This review concerns an SH3 domain-containing protein from Staphylococcaceae and a nanobody built to bind it. Residues are numbered sequentially along each chain.

Target: MAKNTHGILWKKEKATFTCKTVDLEGKQSFIYTRYHGPWTGWEIAGRLYYGQSVNYDEIYDFDGYIWIAWTVSSGARVYMPIGNSASNGQRSGDA

Starting nanobody: DVQLVESGGGLVQPGGSLRLSCAASESIAGIRFMAWYRQGPGEQRELVAVINSEGRTHYADSVKGRFTISRDNAKNMVYLLMSNLRPEDTAVYYCNRNSRGPWGQGTQVTVSS

Every structure and every effect described here is computed by a model; none has been tested at the bench, so real binding remains unknown.

Let's talk about F33V, H58L and N98V, made on the starting design, which is the first parent. F33 in CDR1 lies among target residues I8, G37, P38, W39, Y60 and Y79. H58 in CDR2 rests on W39 and F62, while N98 in CDR3 touches L9 and its side chain hydrogen-bonds to the backbone of W10. Together the substitutions are predicted to hurt binding badly, and the parent stays. The model gives no dependable placement for the new residues. A likely factor is that valine is smaller than phenylalanine and cannot fill the same space.

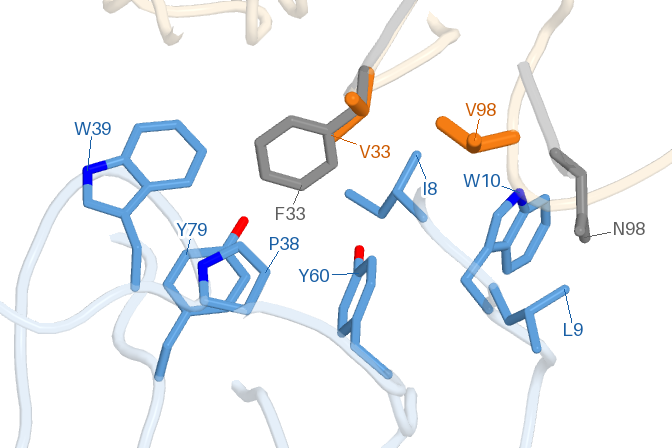
F33V and N98V near target residues I8, L9, W10, P38, W39, Y60 and Y79, with the old side chains gray, the new ones orange and the target blue. The close-ups each come from a single predicted structure, whose polar contacts are dashed; the text follows the consensus of the predictions, so the two can differ.

The next mutant carries R32Y, R56L and N98I. R32 forms a salt bridge with target E58 and also lies against R77, a like charge. R56 covers H36, and N98 makes the L9 and W10 contacts already described. Engagement of the target by this variant is predicted to wane sharply, so the parent is kept. No new contacts can be read with confidence. Tyrosine carries no positive charge, so losing the pairing with E58 probably contributes.

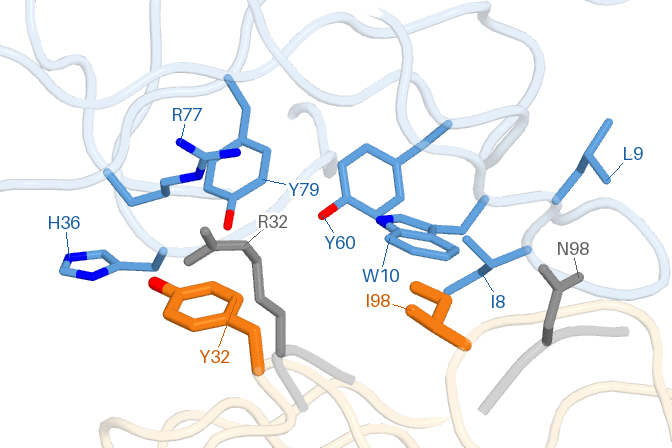
R32Y and N98I, with target residues I8, L9, W10, H36, Y60, R77 and Y79.

Entry for N98I, S99V and R100Y, three neighbors in CDR3. The S99 side chain hydrogen-bonds to the backbone of H6; the residue also touches G7 and pairs backbone to backbone with I8. R100 rests on L9, beside N98. Relative to the parent, predicted binding deteriorates, and the parent carries on. The new contacts are unresolved. Isoleucine and valine cannot make the side-chain hydrogen bonds that asparagine and serine make, which may explain part of the loss.

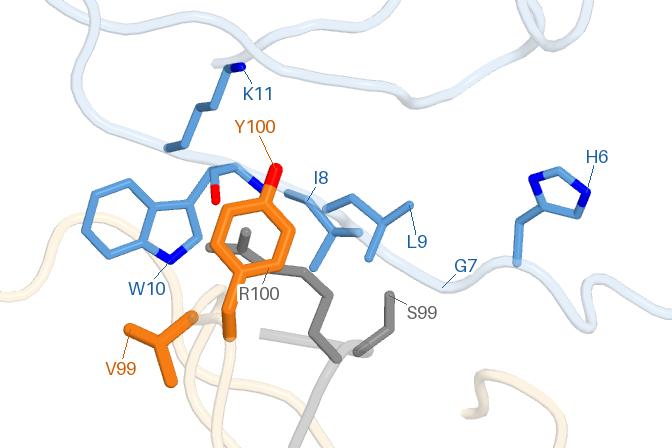
S99V and R100Y laid onto the parent's pose, with target residues H6, G7, I8, L9, W10 and K11.

Let's talk about N52L, R97S and N98Q. The N52 side chain in CDR2 hydrogen-bonds to the backbone of H36. R97 lies against W10 and bonds to it through its own backbone, next to N98. This mutant is predicted to hurt binding severely, and the parent is unchanged. The model is unsure where the new side chains go. Leucine cannot replace the hydrogen bond from N52, a plausible part of the cost, though the three effects cannot be separated.

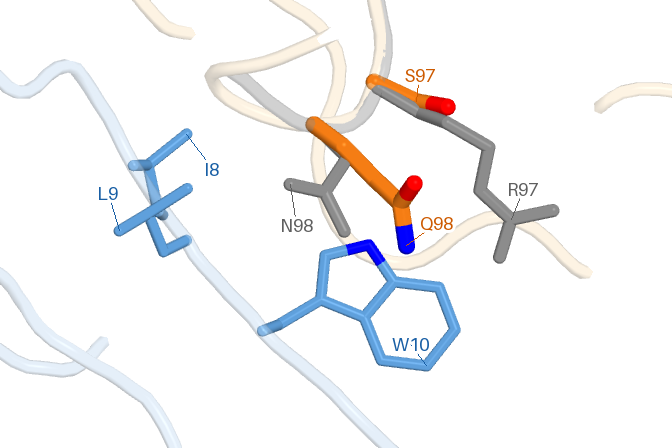
R97S and N98Q laid onto the parent's pose, with target residues I8, L9 and W10.

The next mutant combines N52K, E54Y and R97G. N52 holds the backbone of H36, E54 hydrogen-bonds to H36 as well, and R97 covers W10. Engagement of the target by this variant is predicted to fall away steeply, so it is set aside. Its contacts are not reliably modelled. Glycine has no side chain to lay against W10, which is one likely loss among three.

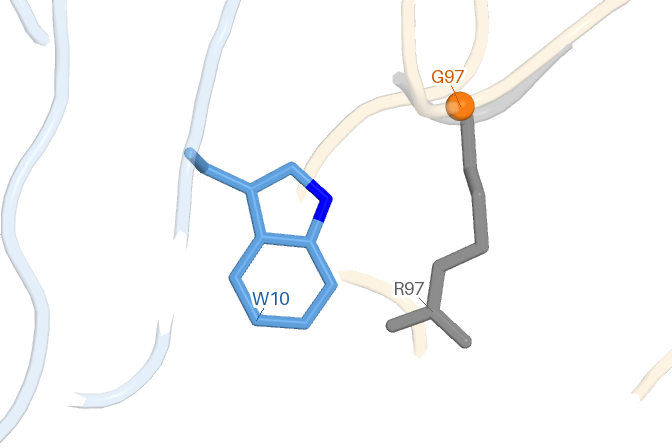
R97G laid onto the parent's pose, with target residue W10.

Entry for F33I, R56L and N98Y. The parent's F33 fills the pocket around W39 and Y60, R56 covers H36, and N98 bonds to the backbone of W10. Relative to the parent, predicted binding deteriorates greatly, and the parent remains. Again there is no trustworthy pose to read. Isoleucine is greasy but not aromatic, so it probably makes a poorer partner for the rings around position 33.

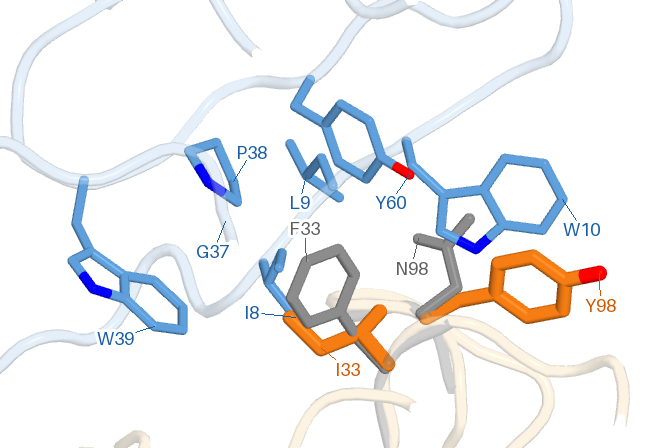
F33I and N98Y laid onto the parent's pose, with target residues I8, L9, W10, G37, P38, W39 and Y60.

Let's talk about F33L, R97G and N98T. The three parent residues span the W39 pocket and the W10 strand: F33 in the first, R97 and N98 on the second. The set is predicted to hurt binding heavily, and the parent stays in place. The new contacts cannot be assigned. Leucine, like isoleucine, lacks the flat ring of phenylalanine, which may matter here, but the CDR3 changes could be just as costly.

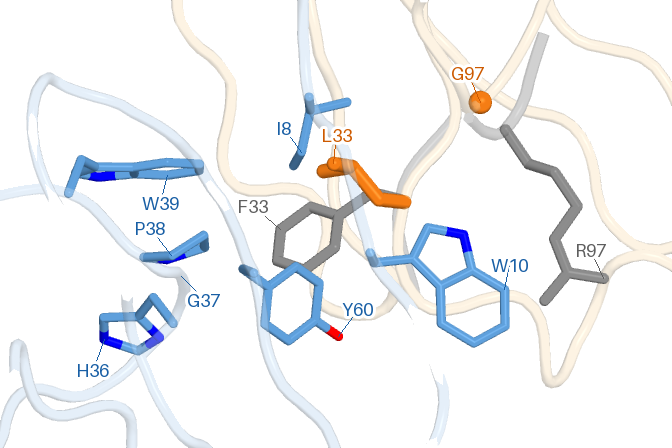
F33L and R97G laid onto the parent's pose, with target residues I8, W10, H36, G37, P38, W39 and Y60.

The next mutant has F33Y, N52V and S99T. It alters the pocket residue F33, the N52 bond to the backbone of H36, and S99, which meets H6, G7 and I8. Engagement of the target by this variant is predicted to drop far below the parent's, so the parent is retained. The modelled pose is too uncertain to show why. Valine's inability to hydrogen-bond as N52 does is one candidate.

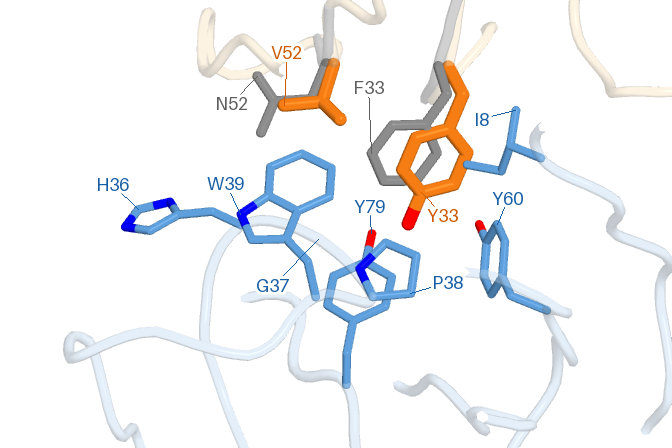
F33Y and N52V laid onto the parent's pose, with target residues I8, H36, G37, P38, W39, Y60 and Y79.

Entry for R56K, N98D and R100H. R56 lies on H36, N98 touches L9 and bonds to the backbone of W10, and R100 rests on L9. Relative to the parent, predicted binding improves, and this mutant becomes the new parent. K56 now reaches W42 as well as H36, D98 hydrogen-bonds to W10 and lies against it, and H100 keeps L9. The wider reach of K56 may help, but the contributions are not separated.

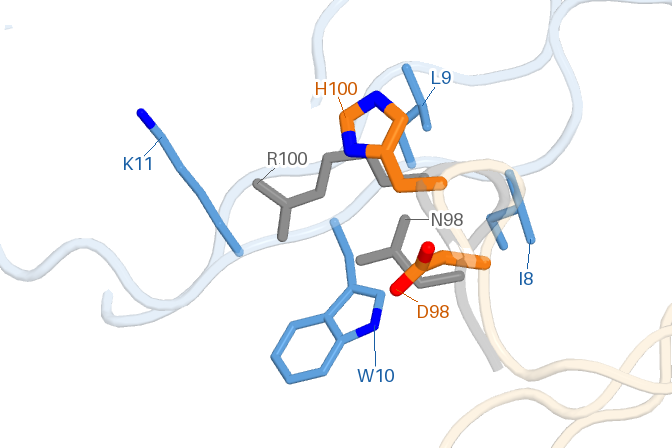
N98D and R100H, with target residues I8, L9, W10 and K11.

Let's talk about F33Y, K56S and H100L, made on that new parent. F33 still occupies its pocket, K56 covers H36 and W42, and H100 touches L9. The combination is predicted to hurt binding severely, and the parent holds. No firm contacts emerge for the new residues. Serine is much shorter than lysine and probably cannot cover both H36 and W42.

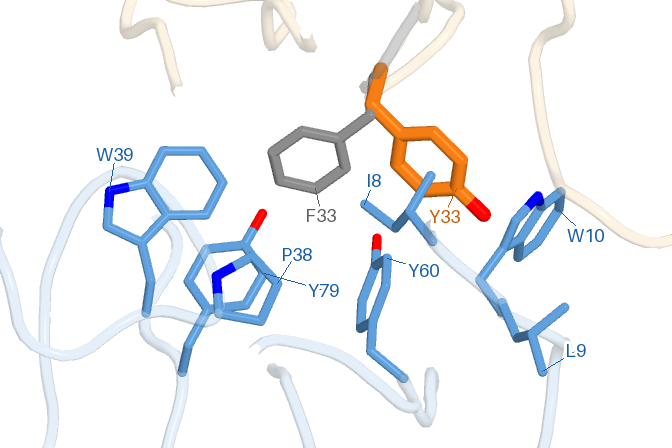
F33Y laid onto the parent's pose, with target residues I8, L9, W10, P38, W39, Y60 and Y79.

The next mutant brings V50H, R97S and D98L. V50 in CDR2 sits against F62, R97 lies on W10, and D98 both touches and hydrogen-bonds to W10. Engagement of the target by this variant is predicted to wane drastically, leaving the parent as it was. The new placements are unreliable. Leucine cannot keep the hydrogen bond of D98, a likely contributor.

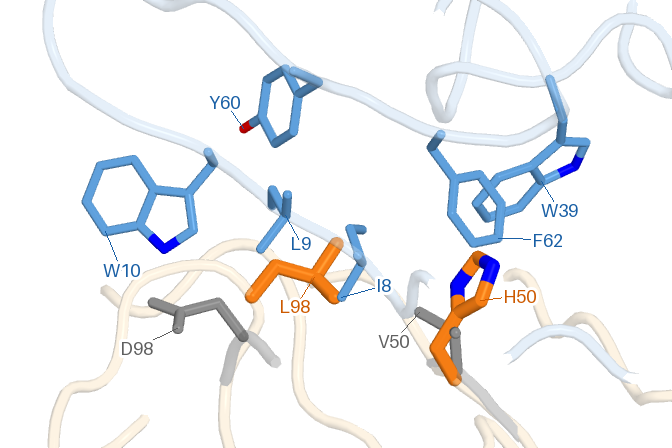
V50H and D98L laid onto the parent's pose, with target residues I8, L9, W10, W39, Y60 and F62.

Entry for T57Y, H58M and D98N. T57 makes only marginal contact with W39 and W42, H58 rests on W39 and F62, and D98 engages W10. Relative to the parent, predicted binding improves, and this mutant takes over as parent. Y57 lies against W42 and bonds to it through its backbone; M58 spans M1, W39, F62 and D63; the N98 side chain now bonds to the backbone of I8. R32 gains a hydrogen bond to Y60, while R97 leaves W10. The larger side chains at 57 and 58 probably add useful contact area.

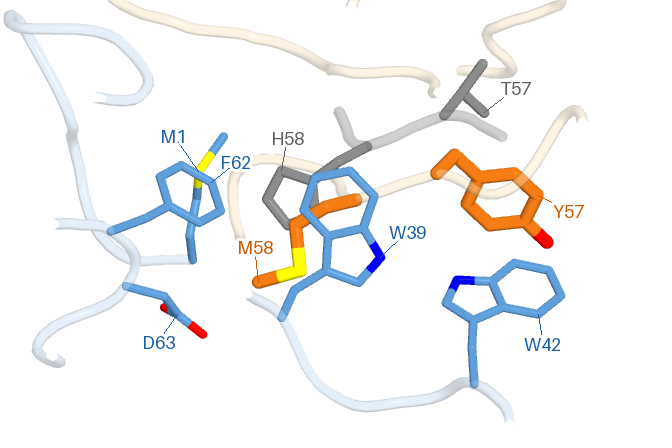
T57Y and H58M, with target residues M1, W39, W42, F62 and D63.

Let's talk about Y57W, Y59W and S99R. Y57 covers W42, Y59 pairs backbone to backbone with M1, and the S99 side chain bonds to the backbone of H6. The trio is predicted to hurt binding badly, and the parent stays. R99 gains contacts from H6 to L9 and a salt bridge with the target's D61, yet the whole pose shifts: W57 hardly meets W42, W59 has no steady partner, and L47 loses M1 and its backbone bond with N4. The bulk of arginine may force that shift.

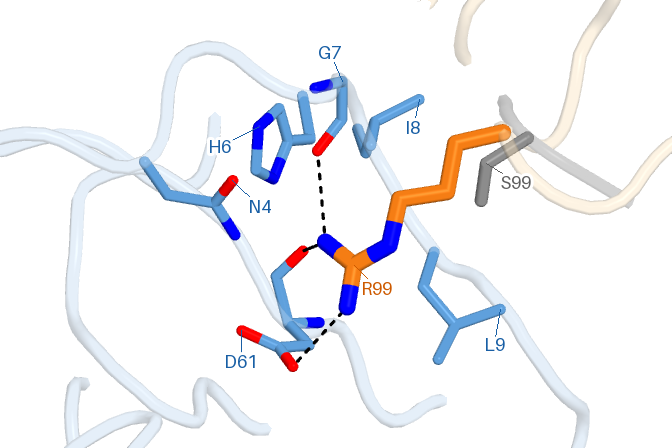
S99R with the old binder laid onto the new pose, and target residues N4, H6, G7, I8, L9 and D61.

The next mutant holds F33V, N52V and S99Y. F33 fills its pocket, N52 bonds to the backbone of H36 and now also touches W39, and S99 bonds to the backbone of H6. Engagement of the target by this variant is predicted to weaken severely, so nothing is carried forward. The model commits to no clear pose. Two positions lose polar side chains that valine cannot replace or tyrosine would crowd, a reasonable but unproven explanation.

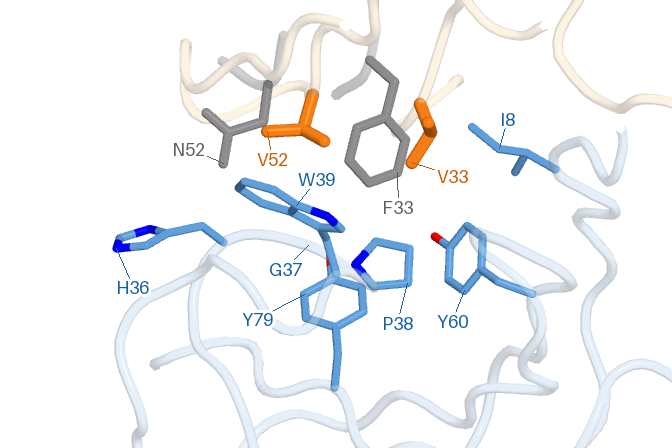
F33V and N52V, with target residues I8, H36, G37, P38, W39, Y60 and Y79.

Entry for N52Q, Y57D and Y59L. These replace the N52 contacts with H36 and W39, the Y57 cover on W42, and Y59, whose backbone pairs with M1. Relative to the parent, predicted binding deteriorates, and the parent is kept. L59 preserves the backbone pairing, but Q52 only grazes H36 and D57 only grazes W42. R32 also gives up its bond to Y60. Aspartate has no ring to lay on W42, which probably accounts for some of the loss.

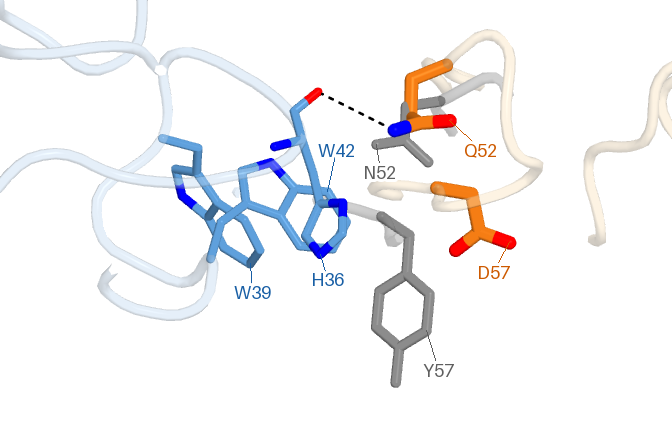
N52Q and Y57D, with target residues H36, W39 and W42.

Let's talk about F33I, N52S and N98T. F33 and N52 hold the W39 and H36 side of the site, and N98 bonds to the backbone of I8. The group is predicted to hurt binding greatly, and the parent survives. New contacts are not resolved. Serine and threonine stay polar, so lost polarity alone does not explain the result; the missing ring at 33 may weigh more.

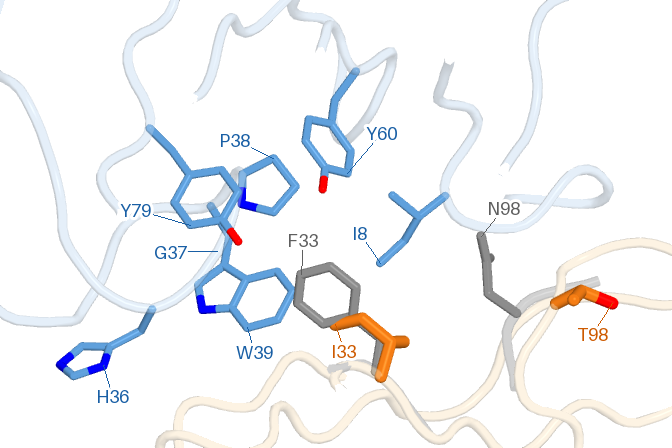
F33I and N98T laid onto the parent's pose, with target residues I8, H36, G37, P38, W39, Y60 and Y79.

The next mutant joins F33L, N52P and Y59G. F33 sits in its pocket, N52 bonds to the backbone of H36 and touches W39, and Y59 pairs with the backbone of M1. Engagement of the target by this variant is predicted to collapse well below the parent's, and the parent is kept. The pose is again uncertain. Proline cannot supply the side-chain hydrogen bond of N52, one probable cost.

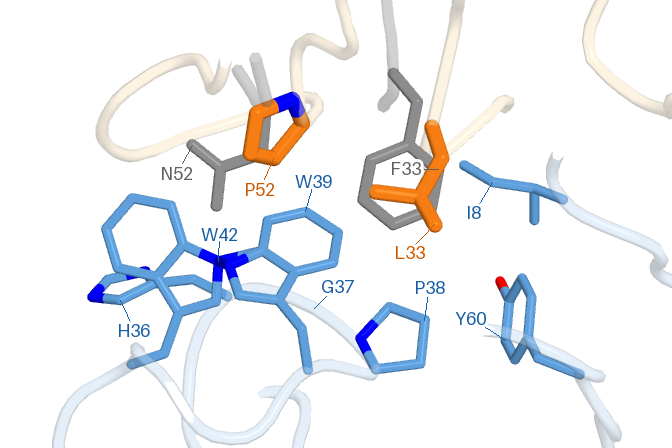
F33L and N52P, with target residues I8, H36, G37, P38, W39, W42 and Y60.

The best design overall is therefore the T57Y, H58M and D98N mutant, which also keeps R56K and R100H from the earlier gain. It is predicted to be far better than the start, with moderate confidence in its modelled interface.

Best nanobody: DVQLVESGGGLVQPGGSLRLSCAASESIAGIRFMAWYRQGPGEQRELVAVINSEGKYMYADSVKGRFTISRDNAKNMVYLLMSNLRPEDTAVYYCNRNSHGPWGQGTQVTVSS

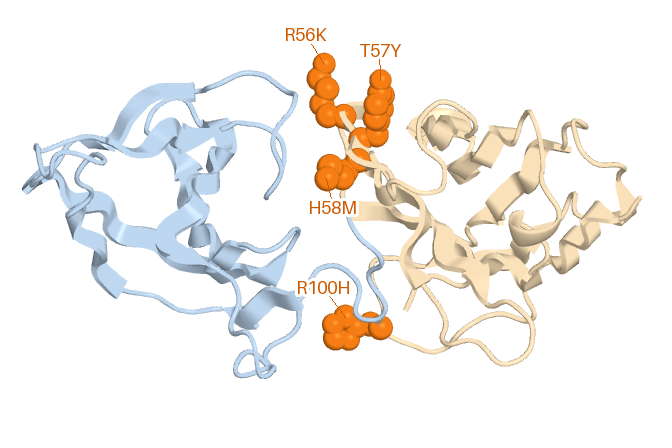
The whole final complex, target pale blue and binder pale orange, with the side chains that differ from the start shown as orange spheres.

What the predictions favor on this target is an aromatic anchor ringed by polar contacts. Position 33 looks best left as phenylalanine, facing I8, P38, W39, Y60 and Y79: valine, isoleucine, leucine and tyrosine all appear only in mutants predicted to be far worse, though never alone. Position 52 favors asparagine, whose side chain reaches the backbone of H36; no replacement tried there comes out ahead, including polar ones. Position 32 suits a positive charge facing E58, on the evidence of one grouped test.

Around W42, the predictions favor lysine at 56 and tyrosine at 57, with methionine at 58 reaching over M1, W39 and F62. These arrived in groups, so their individual shares are unknown. In CDR3, position 98 does best with asparagine or aspartate, and position 99 with a small serine beside H6. Greasy residues at 98 and bulky ones at 99 are best avoided, as are changes that trade away several of these contacts at once. Even an added salt bridge, as with S99R, is no safe gain if the rest of the interface moves.